Client: The target is a transcriptional regulator from Methanosarcinaceae.

Target sequence: MVDESGLALETTDITTEIPIMGSNEYEMIELFRKINVSRPIALTLACLAKGREISSQSIEMVSGLRQPEVSVAMRYLRENNWVDIREEKKSKGKGRPIKLYRLTVPMDCIVSKIEEEIIAESKLVLRNIERLKHIA

Starting minibinder: MSRAELEAAFARYFAADRRGDDDGMRRAAREIVALFMRHLSEILGDRPDMLVFIEEARERFRRAKEAHPELRPLIEQAENGLGYLERRAREAQ

Folding the sequences together gives this model.
Amino acid sequence: MVDESGLALETTDITTEIPIMGSNEYEMIELFRKINVSRPIALTLACLAKGREISSQSIEMVSGLRQPEVSVAMRYLRENNWVDIREEKKSKGKGRPIKLYRLTVPMDCIVSKIEEEIIAESKLVLRNIERLKHIA
Amino acid sequence: MSRAELEAAFARYFAADRRGDDDGMRRAAREIVALFMRHLSEILGDRPDMLVFIEEARERFRRAKEAHPELRPLIEQAENGLGYLERRAREAQ
Repeated sequence: MVDESGLALETTDITTEIPIMGSNEYEMIELFRKINVSRPIALTLACLAKGREISSQSIEMVSGLRQPEVSVAMRYLRENNWVDIREEKKSKGKGRPIKLYRLTVPMDCIVSKIEEEIIAESKLVLRNIERLKHIA
Repeated sequence: MSRAELEAAFARYFAADRRGDDDGMRRAAREIVALFMRHLSEILGDRPDMLVFIEEARERFRRAKEAHPELRPLIEQAENGLGYLERRAREAQ
């Protein structure tokens, strides 16, 4: 006797896993670009900003970024310890596990760190300018 | 079957558009992207009719962007999803 009760996944799981970006995320992207954050990083941060776990494929689908661009952005986020990775098996065990990414810090912390880097670079530039004045 | 579901989702999108129902448009756009993900196996099975359908969907979204510029960011996200699925379908060949 064949068991026909094997229906498992519903469209609700798929719908809740795709982070549609709104006006706040698009403004965030614009502002990041104005302060010299690269497009792949700005888009990846915007996709993660809603606080959900998401796959790199979902980022590609929503943002239009290609897989290498998402990989570069994720490397930057991992090097800063701003993102966690969790593996989740696909239903029925087919294929490789899906890697899910999420931010481990609030966006405010990320923006503050970028601000600190800008200030530090400005101070270094001014120090070098002052040294040039004394050499000349 | 997946084509019929996609066509129904597009119909809901444009019906919401006619009503001025922005939330309905967002829900339908999310469903369109989710349906593409759910049916990746058909796309990866090298279905030429799926590539034709994607092209038809692009034309509908182009018209929607012209008619409703305020929804361009949402429509562009759906178009990104179409591009992702098209690339995956071509790579499987």

Consultant: All structures and binding effects here are computed rather than measured.

Client: What does R38D+P73L do? Binder R38, in helix 2, grazes target L9 and T11. P73, in helix 4, lies against target Y26 and hydrogen-bonds to it through the backbone.

Consultant: The variant scores about level with the starting design, which remains the current lead. D38 has no lasting contact, and L73 touches Y26 without the hydrogen bond. In a shifted pose, binder F36 gains target M61 while binder Y84 loses target Q57, so gains and losses may cancel.

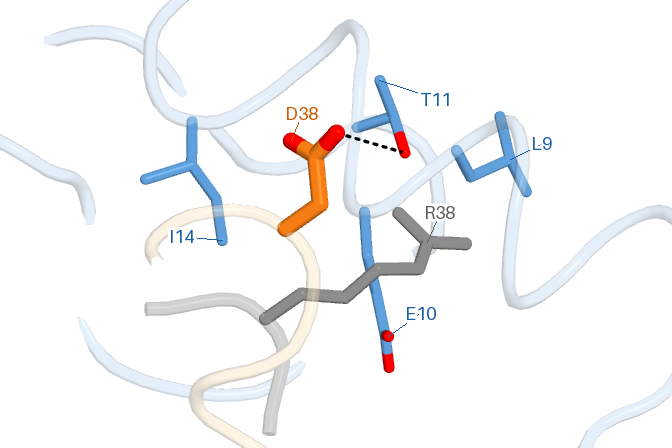
R38D near target L9, E10, T11 and I14, with the old side chain gray, the new one orange and target residues blue. Only one of the repeated predictions is pictured each time, with dashes for its possible hydrogen bonds; a bond that most other predictions lack is treated as absent in the text.

Client: And R30H+Q77R? Binder R30 has no steady partner. Q77, in helix 4, nestles among target M21, Y26 and V62, hydrogen-bonding to Y26 and the M21 backbone.

Consultant: This scores below the current lead, and the binder cannot be placed reliably. A longer, charged arginine may fit poorly where glutamine makes those bonds, though R30H could contribute.

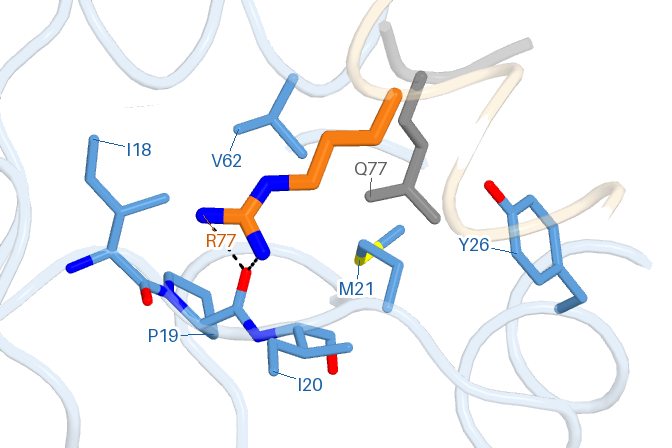
Q77R among target I20, M21, Y26 and V62.

Client: What about R30E+L74E? Binder R30 is free of the target, and L74, in helix 4, brushes target I20.

Consultant: The pair is computed to be unfavorable, with no dependable pose. A charge beside hydrophobic I20 may be costly, or losing leucine may disturb the binder's own packing.

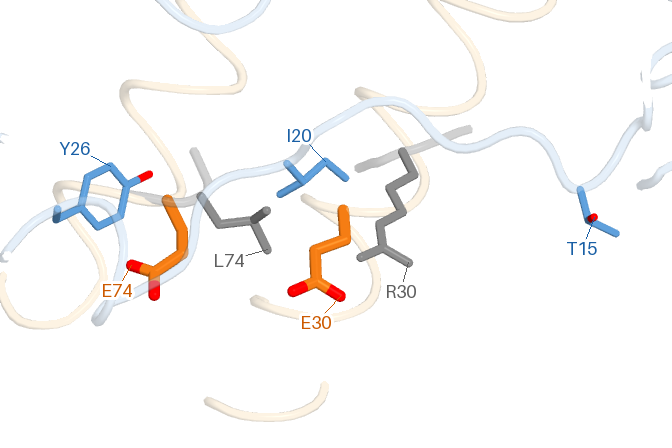
R30E+L74E with target T15, I20 and Y26.

Client: How does L74M+Q77R fare? It replaces the binder's light contact with target I20 and the glutamine bonded to target M21 and Y26.

Consultant: It scores below the current lead, and its placement is uncertain. Methionine is a mild replacement for leucine, so the recurring Q77R is the likelier cause.

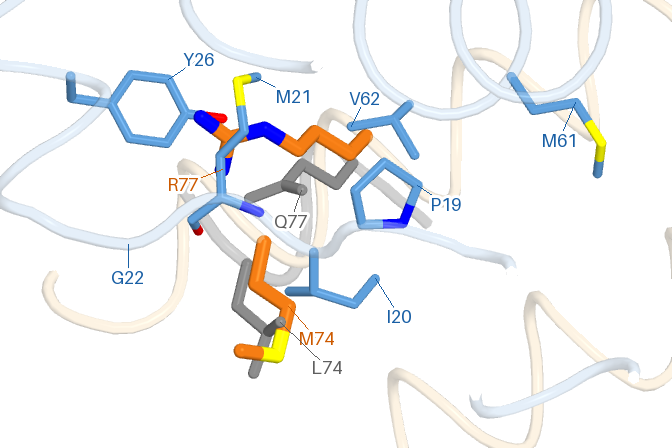
L74M+Q77R laid onto the earlier design's pose, near target I20, M21, Y26 and V62.

Client: What happens with A34V+P73F? Binder A34, in helix 2, makes no steady contact, while P73 rests on target Y26.

Consultant: This variant scores far above the current lead and replaces it. F73 spreads across target M21, G22 and Y26, and V34 just reaches target I20. The pose shifts, and binder Q77 lets go of Y26. An aromatic ring may cover this patch better than proline or leucine, but valine could share the credit.

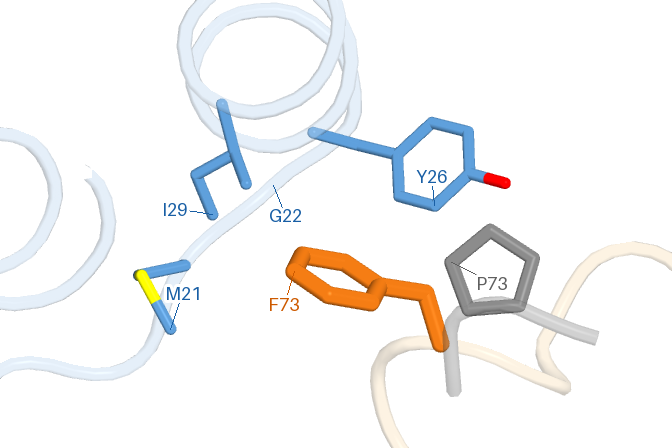
P73F beside target M21, G22, Y26 and I29.

Client: And D17E+M37L? Binder D17, in helix 1, has no stable contact. M37, in helix 2, now sits against target I20 and V62.

Consultant: These are computed to be favorable, and both carry forward. E17 stays unengaged, while L37 meets target I18 and M61. As the pose adjusts, binder R30 and V33 reach target I20, although R30 nears the like-charged target K50 and binder F73 leaves target M21 and G22. Helix 2 may sit better on the hydrophobic surface, but neither substitution is isolated.

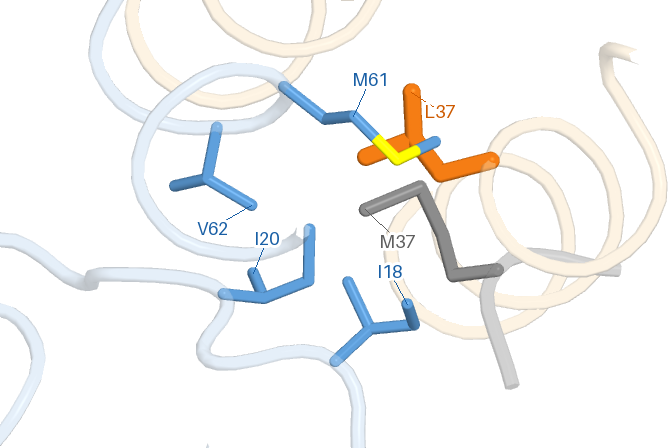
M37L among target I18, I20, M61 and V62.

Client: What of L37I+L85H? Binder L37 touches target I18 and M61, and L85, in helix 4, has no regular partner.

Consultant: The variant scores above the current lead and takes over. I37 settles against target I20, and H85 skims M61. With another shift, binder R30 and V33 leave I20, and R30 moves away from target K50. Relieving that repulsion might help, but the contacts offer no clear explanation.

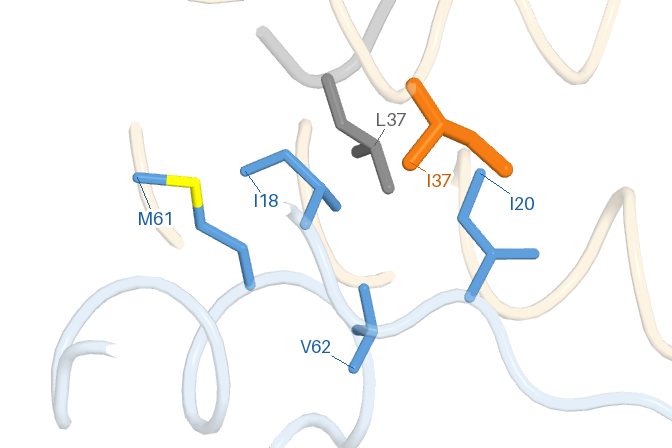
L37I with target I18, I20, M61 and V62.

Client: How about R30E+I37L? Binder R30 is again without a partner, and I37 leans on target I20.

Consultant: The result is essentially unchanged, so the current lead stays. Despite a shifted pose, L37 keeps I20 and E30 engages nothing. Either aliphatic side chain appears to suit position 37. Tolerance of R30E here also points toward L74E as the earlier problem, though the background differs.

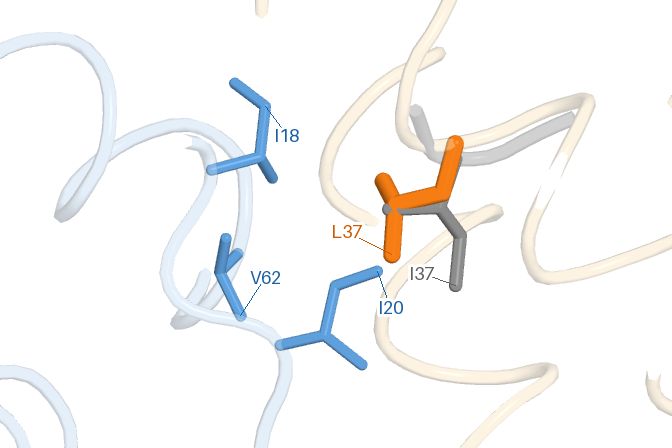
I37L beside target I18, I20 and V62.

Client: What does S41N+L74A do? Binder S41, in helix 2, lightly touches target M61, as L74 does target I20.

Consultant: It scores far below the current lead. N41 grazes target T16 and M61, A74 loses contact, and binder H85 moves closer to M61. Binder Y84 loses target Q57, and binder Q77 loses the hydrogen bond to target Y26 that it has regained in the current lead. L74 may support the neighboring interface, though S41N could also be responsible.

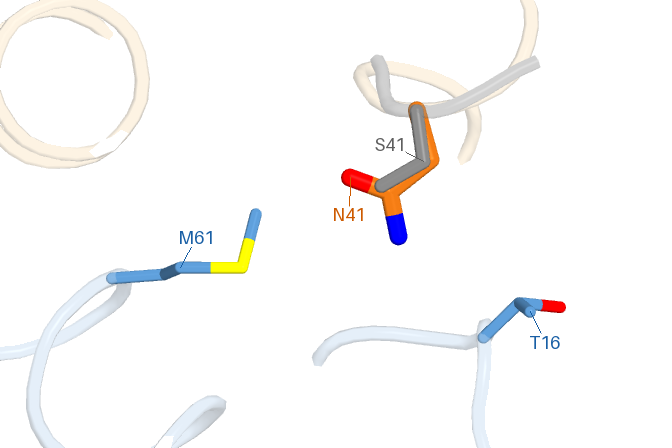
S41N near target T16 and M61.

Client: And I37L+G83N? Binder I37 contacts target I20, while G83, in helix 4, has no steady contact.

Consultant: This is computed to be roughly neutral and is not carried forward. L37 again holds I20, N83 finds no partner, and binder N80 loses its packing against target V62. With leucine and isoleucine looking interchangeable, the earlier gain may owe more to L85H.

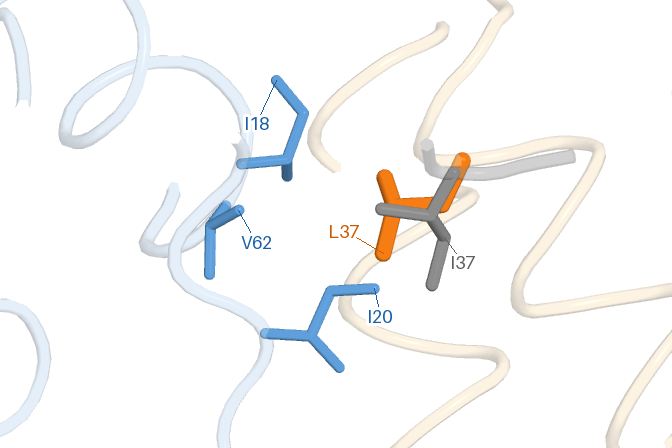
I37L near target I18, I20 and V62.

Client: What about G81L+H85I? Binder G81, in helix 4, forms a backbone-to-backbone hydrogen bond with target M61, which H85 brushes.

Consultant: The pair is computed to be strongly unfavorable. L81 keeps the bond and adds side-chain contact with M61, but the binder adopts a different pose, with I85 grazing target L7, L9 and I14. Glycine probably allows a close approach that leucine obstructs, although losing histidine may matter too.

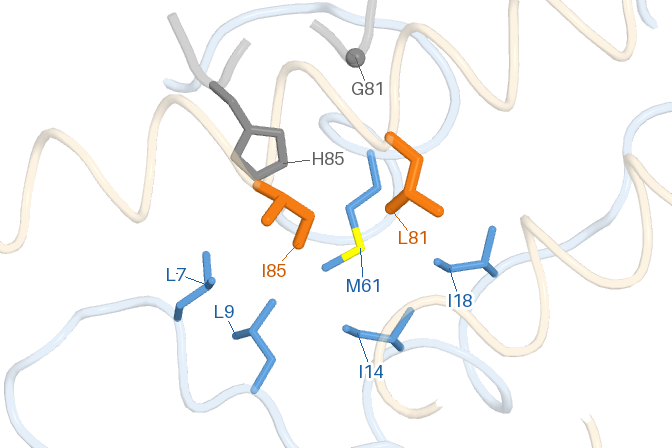
G81L+H85I with target L7, L9, I14, I18 and M61.

Client: How does Q77I+R87M fare? Binder Q77 bonds to target M21 and Y26. R87, in helix 4, lies against target R66, positive beside positive.

Consultant: It falls far below the current lead, without a trustworthy pose. Isoleucine cannot make glutamine's side-chain hydrogen bonds, which may outweigh any benefit from removing the repulsion.

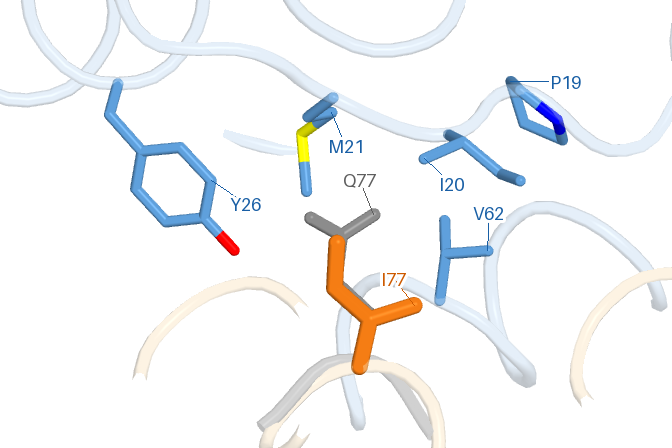
Q77I laid onto the earlier design's pose, near target M21, Y26 and V62.

Client: And R38Y+N80S? Binder R38 now skims target I18 and I20. N80, in helix 4, lies along target V62, S63 and G64, hydrogen-bonding to the backbones of the first two.

Consultant: The variant scores far below the current lead. Y38 rests on I20, but S80 only grazes target M61 through G64, with neither bond. The pose shifts, and binder Q77 loses target Y26 and its packing against target M21, bonding to the target P19 backbone. Serine is probably too short to stand in for asparagine, though tyrosine may also displace the binder.

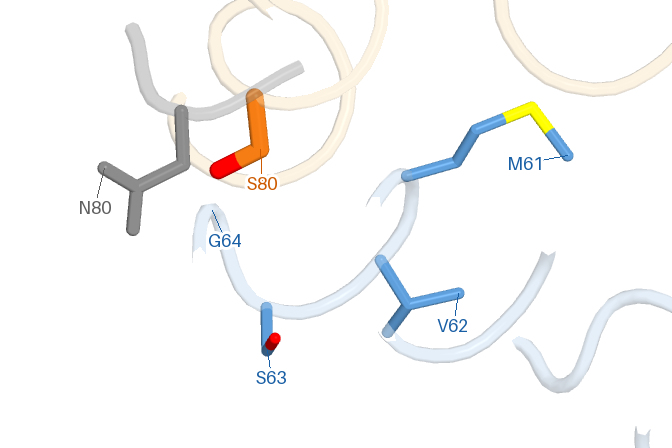
N80S beside target M61, V62, S63 and G64.

Client: What happens with Q77L+Y84N? Binder Q77 links target M21 and Y26, and Y84, in helix 4, covers target Q57, E60 and M61.

Consultant: These are computed to be highly unfavorable, and no reliable pose emerges. Leucine lacks the amide and asparagine lacks the broad ring, so two anchors probably go at once.

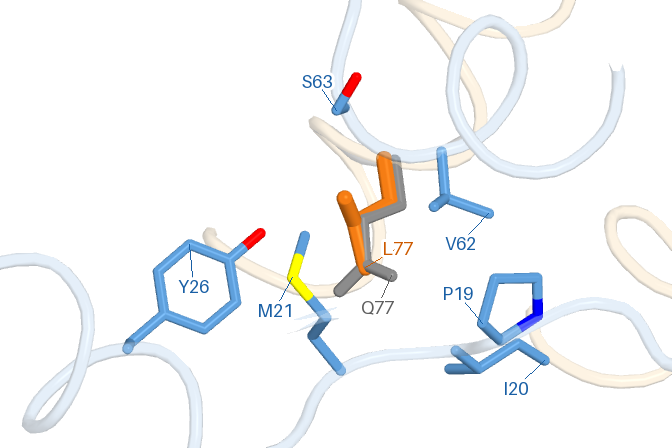
Q77L laid onto the earlier design's pose, near target M21, Y26, V62 and S63.

Client: What of L74P+Q77R? Binder L74 is at the edge of target I20, and Q77 bonds to target M21 and Y26.

Consultant: This scores far below the current lead, with the binder's position unresolved. Proline may distort helix 4, compounding arginine's apparently poor fit.

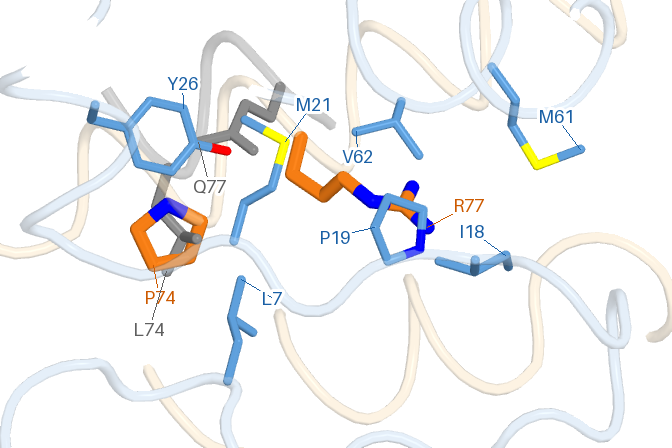
L74P+Q77R with target P19, M21, Y26, M61 and V62.

Client: And I37F+F73V? Binder I37 touches target I20. F73 lies against target Y26 and hydrogen-bonds to it through the backbone.

Consultant: The variant scores below the current lead. F37 reaches target I18, I20, M61 and V62, but V73 only touches Y26, and both it and binder Q77 lack their hydrogen bonds to that residue. Broader contact at 37 may not repay a looser hold on Y26, or the ring at 37 may itself be too bulky.

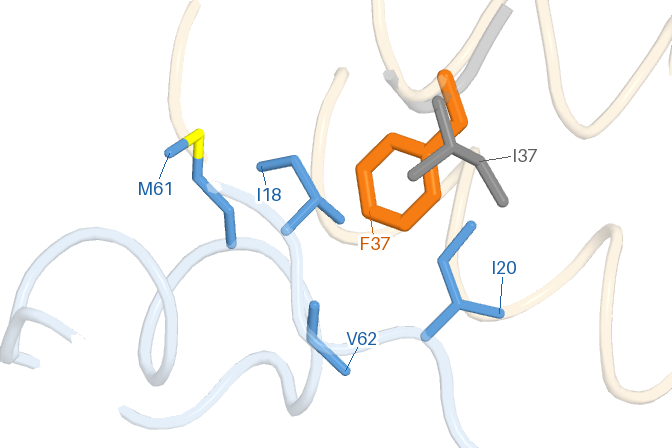
I37F with the old binder laid onto the new pose, among target I18, I20, M61 and V62.

Client: Which design is best overall?

Consultant: The one carrying D17E+A34V+M37I+P73F+L85H. It scores far above the start, with a confidently predicted interface.

Final sequence: MSRAELEAAFARYFAAERRGDDDGMRRAAREIVVLFIRHLSEILGDRPDMLVFIEEARERFRRAKEAHPELRFLIEQAENGLGYHERRAREAQ

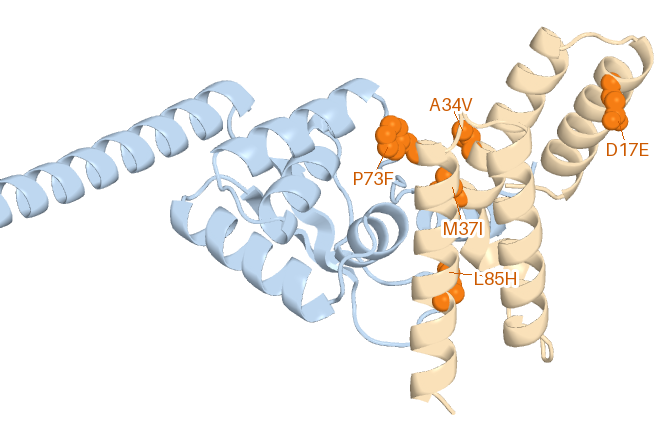
The final complex, with the target pale blue, the binder pale orange and side chains that differ from the start as orange spheres.

Client: What does this target want from a binder?

Consultant: The predictions favor a helix 4 that combines backbone recognition with aromatic packing. Binder Q77 supplies an amide for target Y26 and the M21 backbone, and binder N80 another for the target V62 and S63 backbones. Tiny G81 lets the binder approach target M61. The binder's rings flank these residues, F73 on target Y26 and Y84 on target Q57, E60 and M61. From helix 2, isoleucine or leucine at 37 covers target I20.

The predictions also favor keeping binder V34, L74 and H85, while positions 30 and 83 appear tolerant. Whether removing the charge of binder R87 beside target R66 helps remains open. They disfavor variants that replace Q77, shorten N80, enlarge G81, remove either ring, or put charge, alanine or proline at 74. Because substitutions come in pairs, each of these single-position preferences is an inference.